# Nanobody mutations against the antitoxin GhoS

The target is GhoS, the endoribonuclease antitoxin of a type V toxin-antitoxin system from Pseudomonadota.

Target sequence: MSRFTVRVELHNNQPDDYEELHEKMLSAGFIKTITADNSGKTYKLPDAEYNYSSDESKDEVAKKAFEIAKTVRRFPSVLVTQSAGRYWINLRNEE

Starting nanobody, numbered sequentially along the chain: QVQLVESGGGLVQPGGSLRLSCVASGFTSSSYAAIRIGWFRQAPGKEREGLSLINVSLEGYTSYSDSVKGRFTISRDNAKNTVYLQMNSLKPEDTAVYYCVAKLVTEYREETYWGQGTQVTVSS

Structure prediction before any mutation:
Amino acid sequence: MSRFTVRVELHNNQPDDYEELHEKMLSAGFIKTITADNSGKTYKLPDAEYNYSSDESKDEVAKKAFEIAKTVRRFPSVLVTQSAGRYWINLRNEE
Amino acid sequence: QVQLVESGGGLVQPGGSLRLSCVASGFTSSSYAAIRIGWFRQAPGKEREGLSLINVSLEGYTSYSDSVKGRFTISRDNAKNTVYLQMNSLKPEDTAVYYCVAKLVTEYREETYWGQGTQVTVSS
């Protein structure tokens, strides 16, 4: 099972489009948080980023995120990175 | 307590078929934003390999690894809280312990749970 960091940018969006995007992405399993394996503490990812895990390729994850984002606003931009590891500094604790 | 119970493993000849089942229990589905259930396998001396996931809350959300596309099909029966893996055209290299995996997603985190595994052996 691979871990992905997914960034989605909407263009020419309305004020509530990112809220709608978040709800749709979450129901498909894309989370705006990351949980540390060793401590179990959960942190909020930077704006426009999602955490996702699956057995899919990065190409398939990108297409899935794109199709979801397209239902919110036409012609979204999507970047997917298949993570070898992730480290963070100064992310907000999500409690 | 979340529990995943696999069944349907066994010995089969090359080219044969098996259907694995995973019965999921011990959680309230409405407590989660997304629930994805699926399958991993581990052959002797190899790392665990993710095979397939299905989102049990939304239609049209399945995934497959390249190694099993076209031969394996994941499906669900929500009335029975069961996820199936139909394995066709089995090859000796499909010999492994097959594990059910569940990913239970809230707004805050993803929790991952594993079954005990069921052995599949493909041999002449």
């Amino acid at each position: 099972m691979s871990r992905f960091t997914v960034r989605v940018e909407l263009h020419n969006n309305q004020p509530d489009d990112y809220e709608e995007l978040h709800e749709k992405m979450l129901s498909a399993g894309f989370i705006k948080t990351i949980t540390a394996d060793n401590s179990g503490k959960t942190y909020k990812l930077p704006d426009a980023e999602y955490n996702y895990s699956s057995d899919e390729s990065k190409d398939e994850v990108a297409k899935k995120a794109f199709e979801i984002a397209k239902t919110v606003r036409r012609f979204p931009s999507v970047l997917v990175t298949q993570s070898a590891g992730r480290y963070w500094i100064n992310l907000r604790n999500e409690e | 307590q979340v529990q995943l119970v696999e069944s349907g493993g066994g010995l089969v000849q090359p080219g044969g078929s098996l259907r694995l089942s995973c019965v999921a229990s011990g959680f309230t589905s409405s407590s989660y934003a997304a629930i994805r259930i699926g399958w991993f396998r581990q052959a002797p001396g190899k790392e665990r390999e993710g095979l397939s996931l299905i989102n049990v809350s939304l239609e049209g959300y399945t995934s497959y690894s390249d190694s099993v596309k076209g031969r394996f099909t994941i499906s669900r029966d929500n009335a029975k809280n069961t996820v199936y893996l139909q394995m066709n055209s089995l090859k000796p290299e499909d010999t492994a312990v097959y594990y059910c995996v569940a990913k239970l997603v809230t707004e805050y985190r993803e929790e991952t749970y594993w079954g005990q595994g069921t052995q599949v052996t493909v041999s002449s």

All structures and binding effects described here are computed predictions, not measurements.

## Mutant 1

Problem: What does Leu53→Val/Glu107→Ile, in the binder's CDR2 and CDR3 loops, do to the starting design?

Solution: Predicted affinity falls sharply, so the start remains the working design. Leu53 rests against target Met1 and Ser54, while Glu107 grazes target Leu26, Ile31 and Thr33. Valine may be too short to keep leucine's packing, but the mutant cannot be placed reliably, and either mutation could be responsible.

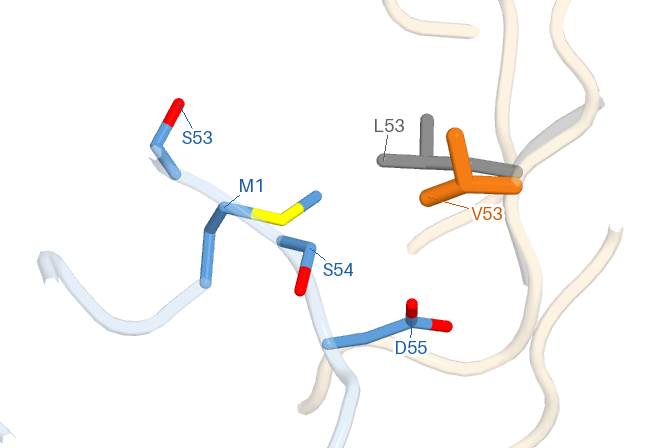
Leu53→Val overlaid on the working design's pose, with the old side chain gray, the new one orange, and target Met1, Ser53, Ser54 and Asp55 blue. The close-ups each come from a single predicted structure, whose polar contacts are dashed; the text counts only contacts that most of the models share.

## Mutant 2

Problem: How does Thr62→Glu/Arg109→Leu, in CDR2 and CDR3, compare with the working design?

Solution: It ranks lower and is dropped. Arg109 hydrogen-bonds to target Thr42 and the Gly40 backbone, which leucine's side chain cannot do. That may explain the result, although the new pose is uncertain and Thr62, which brushes target Lys64, also changes.

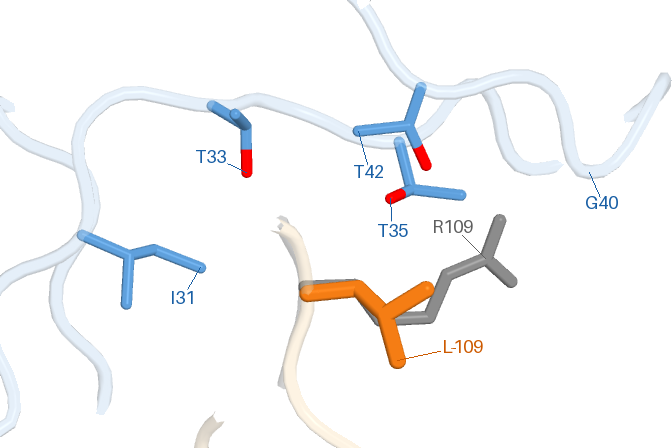
Arg109→Leu beside target Thr33, Gly40 and Thr42.

## Mutant 3

Problem: What follows from Ala34→Val/Thr62→Tyr, in CDR1 and CDR2?

Solution: The pair is predicted to diminish binding greatly. Ala34 sits against target Ser27, and Thr62 lies near target Lys64. Both side chains grow, so crowding is plausible, but there is no dependable pose to confirm it.

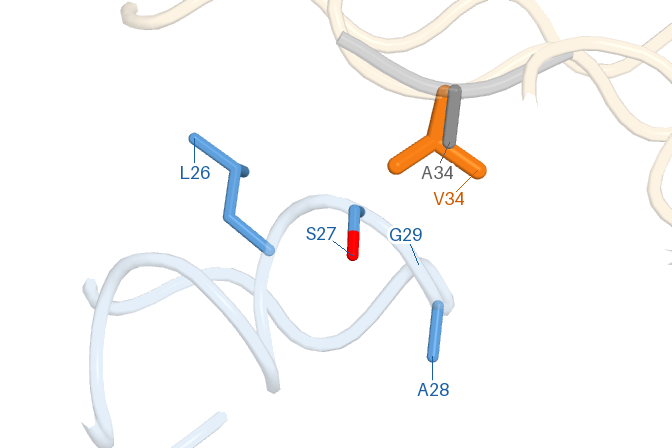
Ala34→Val overlaid on the working design's pose, near target Leu26, Ser27 and Ala28.

## Mutant 4

Problem: How do neighboring CDR3 mutations, Tyr108→Thr/Arg109→Thr, fare?

Solution: The mutant ranks far lower. Tyr108 leans on target Glu94 and hydrogen-bonds through its backbone to target Thr33, while Arg109 reaches target Gly40 and Thr42. Short, branched threonines probably cannot replace these long side chains, though their contacts are unresolved.

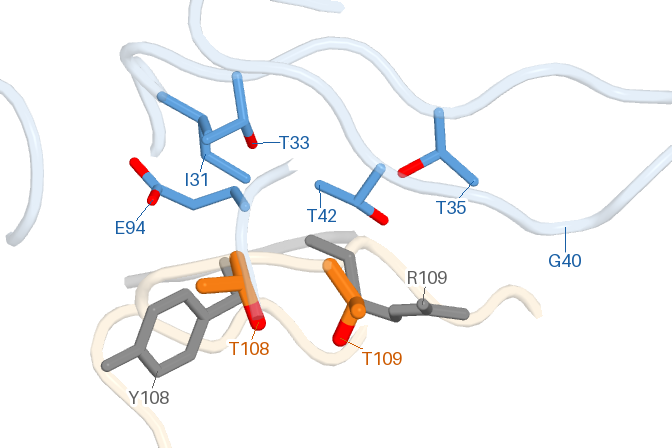
Tyr108→Thr/Arg109→Thr overlaid on the working design's pose, near target Thr33, Gly40, Thr42 and Glu94.

## Mutant 5

Problem: What is the effect of Glu107→Ala alone, in CDR3?

Solution: Predicted affinity falls steeply, and no reliable pose emerges. Glu107 only skims target Leu26, Ile31 and Thr33, so its contacts do not explain the loss. It may help shape the loop.

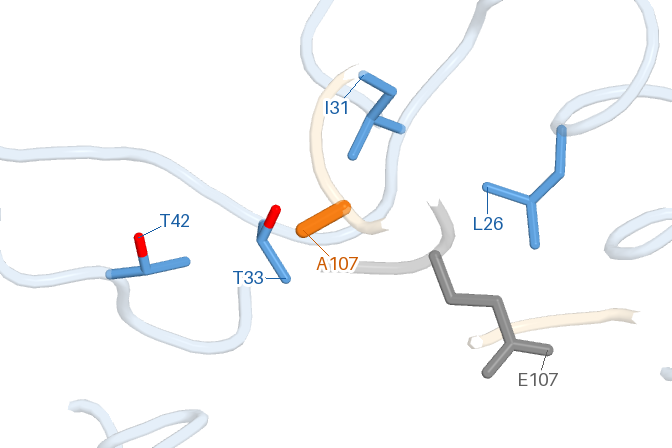
Glu107→Ala with target Leu26, Ile31, Thr33 and Thr42.

## Mutant 6

Problem: Where does Leu58→Ser, in CDR2, rank?

Solution: It ranks about level, and the working design keeps leucine. Packing against target Ser27 fades to a light touch, and binder Leu53 loses contact with target Ser54. Neither contact appears essential.

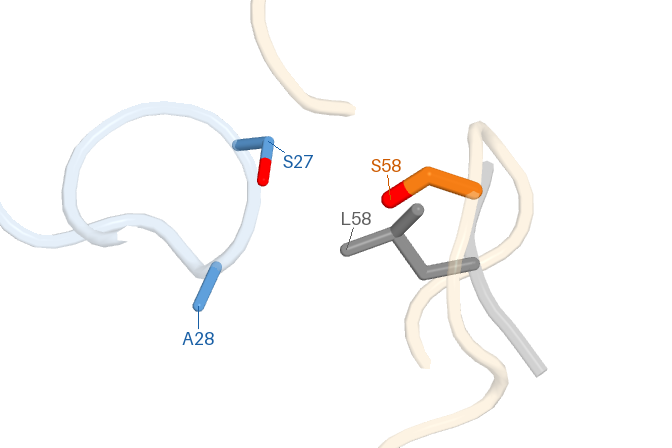
Leu58→Ser next to target Ser27 and Ala28.

## Mutant 7

Problem: What happens with Tyr61→Arg/Arg109→Ser, in CDR2 and CDR3?

Solution: This pair is predicted to diminish binding severely and gives no trustworthy pose. Tyr61 lies against target Ala28 and Lys64, where arginine might meet charge repulsion from the lysine. Serine is probably too short for Arg109's hydrogen bonds, but the two effects cannot be separated.

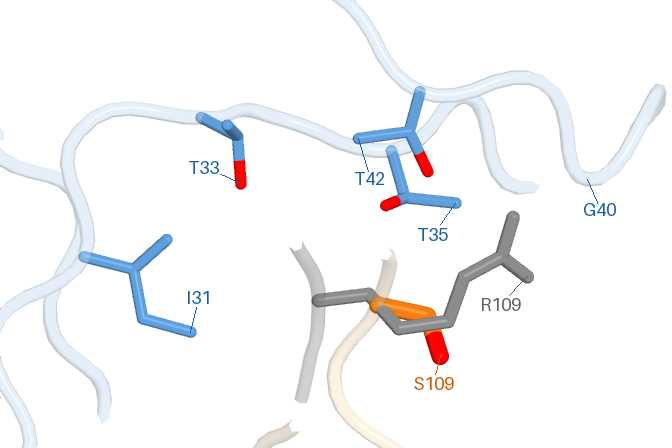
Arg109→Ser overlaid on the working design's pose, near target Thr33, Gly40 and Thr42.

## Mutant 8

Problem: How does the binder respond to Leu58→Tyr/Thr106→Trp, in CDR2 and CDR3?

Solution: Its predicted affinity falls a long way. Leu58 contacts target Ser27, and Thr106 just reaches target Leu26 and Ile31. One or both aromatic rings may be too bulky, though the mutant's placement is too uncertain to tell.

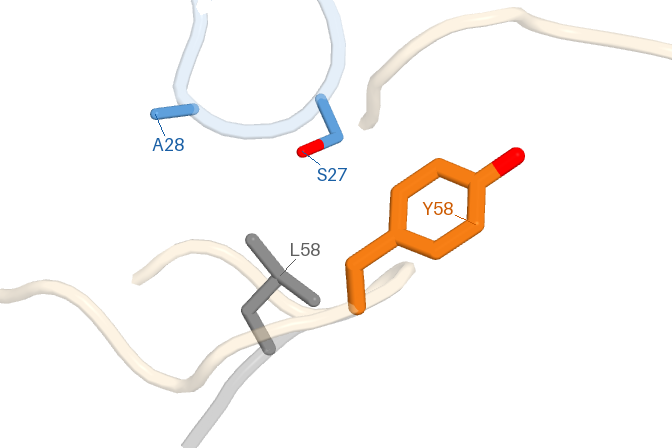
Leu58→Tyr beside target Ser27 and Ala28.

## Mutant 9

Problem: What does Tyr108→Asn, in CDR3, do by itself?

Solution: It ranks far lower, with no convincing pose. Asparagine could in principle keep the backbone hydrogen bond to target Thr33. The loss therefore suggests that tyrosine's side chain matters, by packing against target Glu94 or supporting the loop, which also fits mutant 4.

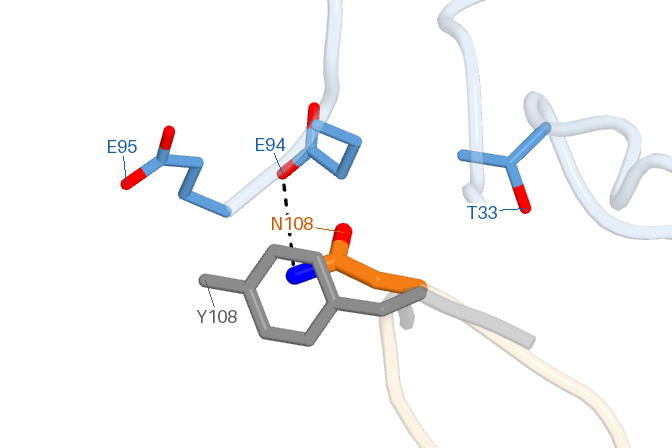
Tyr108→Asn with target Thr33, Glu94 and Glu95.

## Mutant 10

Problem: How does Arg36→Tyr/Arg109→Leu, in CDR1 and CDR3, affect predicted affinity?

Solution: It falls sharply. Arg36 packs against and hydrogen-bonds to target Tyr52, and also bonds to the target's Ser53 backbone. Replacing both arginines probably disrupts two polar anchors at once, although the new contacts cannot be established.

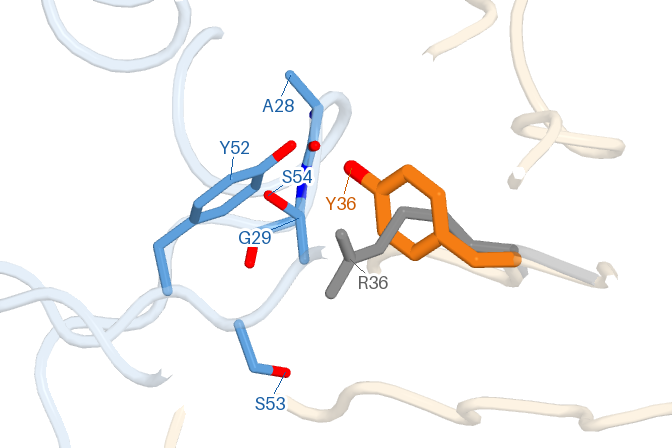
Arg36→Tyr overlaid on the working design's pose, near target Tyr52, Ser53 and Ser54.

## Mutant 11

Problem: What comes of Lys103→Leu, in CDR3?

Solution: It is predicted to boost binding and becomes the working design. Leucine keeps lysine's packing against target Met1 but gives up its hydrogen bond to target Ser53, and binder Leu53 loses contact with target Ser54. A hydrophobic side chain may suit the methionine better, avoiding the cost of partly burying a charge.

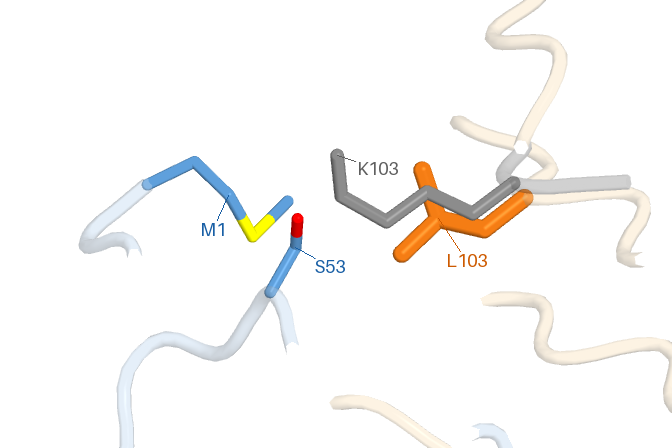
Lys103→Leu beside target Met1 and Ser53.

## Mutant 12

Problem: With Leu103 in place, how does Arg36→Lys in CDR1 fare?

Solution: It ranks far below the working design and cannot be positioned reliably. Positive charge alone seems insufficient. Arginine's flat guanidinium group donates hydrogen bonds in several directions, which may let it engage target Tyr52 and Ser53 together.

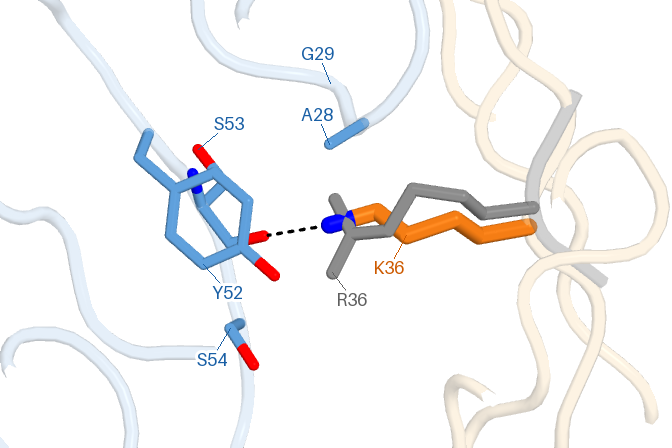
Arg36→Lys near target Gly29, Tyr52 and Ser53.

## Mutant 13

Problem: What about Arg36→Leu at the same position?

Solution: Predicted affinity again falls steeply, without a dependable pose. Leucine offers packing surface but no side-chain hydrogen bonds to target Tyr52 or Ser53. With the lysine result, this suggests that the site needs arginine's particular reach and bonding geometry.

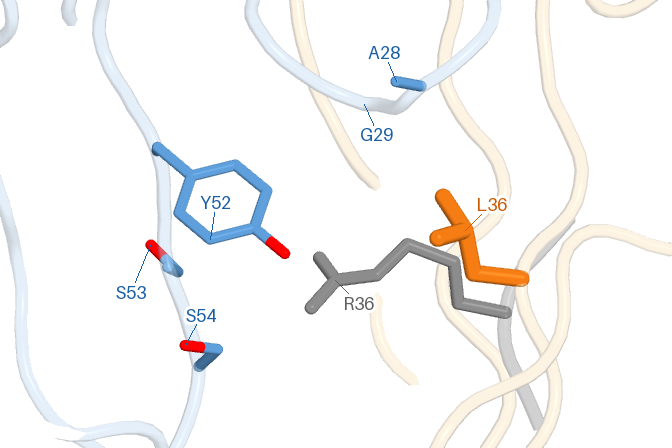
Arg36→Leu near target Gly29, Tyr52 and Ser53.

## Mutant 14

Problem: Where does Tyr61→Trp/Val105→Thr, in CDR2 and CDR3, rank?

Solution: It ranks higher, and both mutations join the working design. In the preceding model, Tyr61 contacts target Lys64 and Ile68; tryptophan covers these helical residues plus target Ala28. Val105 only grazes target Leu26, Gly29 and Ile31, whereas threonine settles against Ile31. Closer packing at either position may outweigh the lost hydrogen bond between binder Glu110 and target Ser53.

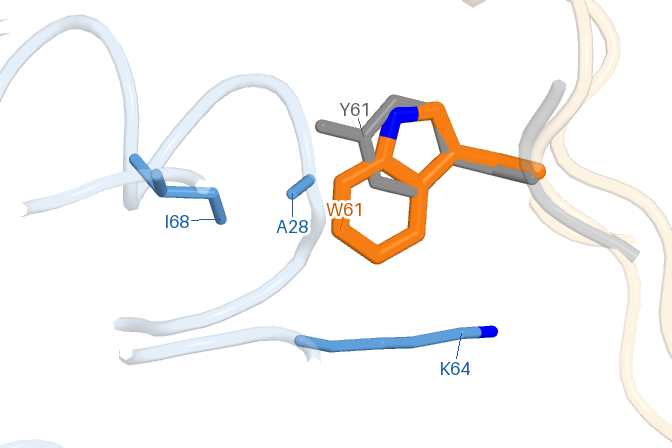
Tyr61→Trp with target Ala28, Lys64 and Ile68.

## Mutant 15

Problem: What does Leu53→Val/Arg109→Leu, in CDR2 and CDR3, do to this working design?

Solution: It is predicted to diminish binding and is set aside. Valine loses Leu53's packing against target Met1, Ser54 and Asp55. Arg109 makes only light contacts in this model, and leucine keeps those to target Ile31, Thr33 and Thr42.

In the framework, Ser52 and Ser63 lose their hydrogen bonds to target Asp55. Binder Phe40 gains contact with that aspartate, and binder Asp66 no longer sits near the like charge of target Glu60, but these changes apparently do not compensate. Disruption around binder position 53 is a plausible cause, though neither mutation is tested alone.

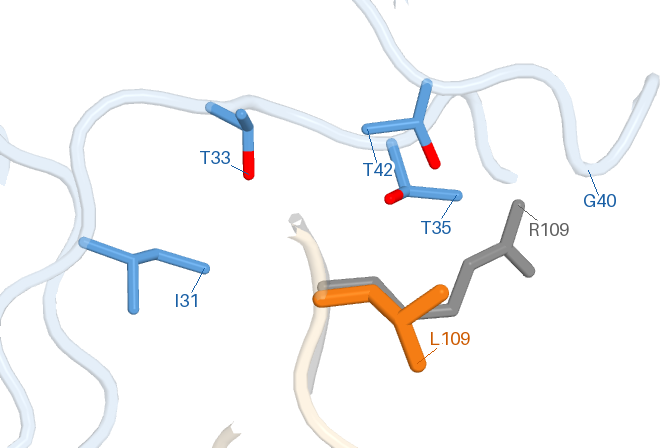
Arg109→Leu beside target Ile31, Thr33 and Thr42.

## Mutant 16

Problem: How does Ser57→Lys/Glu111→Thr, in CDR2 and CDR3, compare?

Solution: Predicted affinity rises, and both mutations are kept. Neither position touches the target consistently, before or after, so contacts do not explain the gain. A more positive net charge or altered loop shape might contribute.

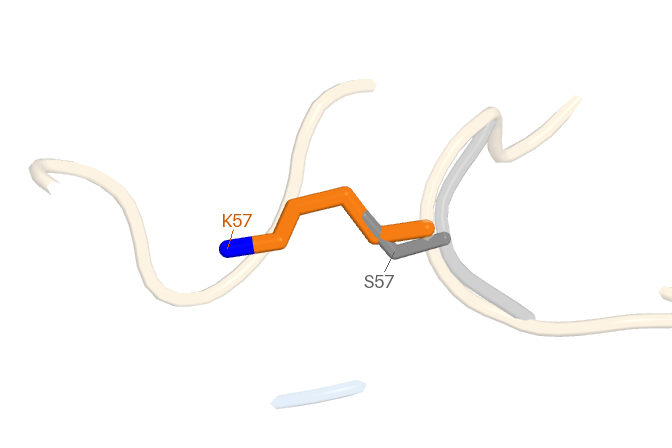
Ser57→Lys, with no target residue close enough to be drawn.

## What the predictions favor

The best design carries Ser57→Lys/Tyr61→Trp/Lys103→Leu/Val105→Thr/Glu111→Thr. It ranks far higher than the start, and its interface is predicted with moderate confidence.

Final sequence: QVQLVESGGGLVQPGGSLRLSCVASGFTSSSYAAIRIGWFRQAPGKEREGLSLINVKLEGWTSYSDSVKGRFTISRDNAKNTVYLQMNSLKPEDTAVYYCVALLTTEYRETTYWGQGTQVTVSS

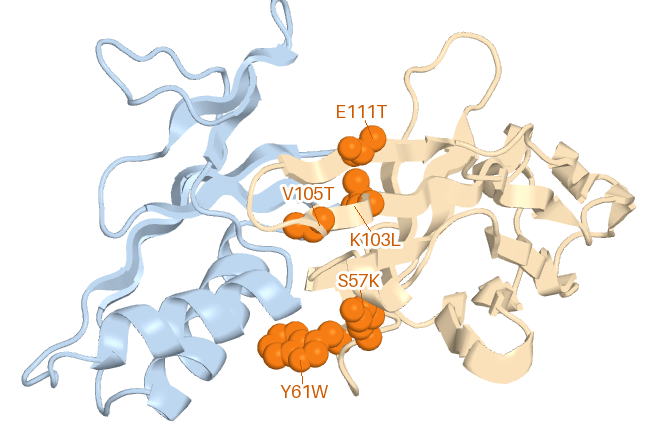
The final complex, with GhoS pale blue, the nanobody pale orange and side chains that differ from the start as orange spheres.

The predictions favor a binder that keeps its polar anchors: Arg36 against target Tyr52 and Ser53, and probably Arg109 against target Gly40 and Thr42, although Arg109 is never mutated alone. The modelled framework takes part too, with Ser52 and Ser63 bonding to target Asp55 and Lys69 forming a salt bridge with target Glu60.

Around these anchors, the favored binder residues are hydrophobic Leu103 against target Met1, aromatic Tyr108, and Glu107, which now rests on target Leu26. Support for a broad ring at 61 against target Lys64 and Ile68 comes only from paired mutations, as does support for binder Ala34, Leu53, Lys57, Thr105 and Thr111. Binder position 58 tolerates serine.

The predictions argue against replacing Arg36, even with lysine, and against shortening Glu107 or Tyr108. More tentatively, they disfavor shrinking binder positions 53 and 109, placing arginine at 61, or adding bulk at 34, 58, 62 and 106.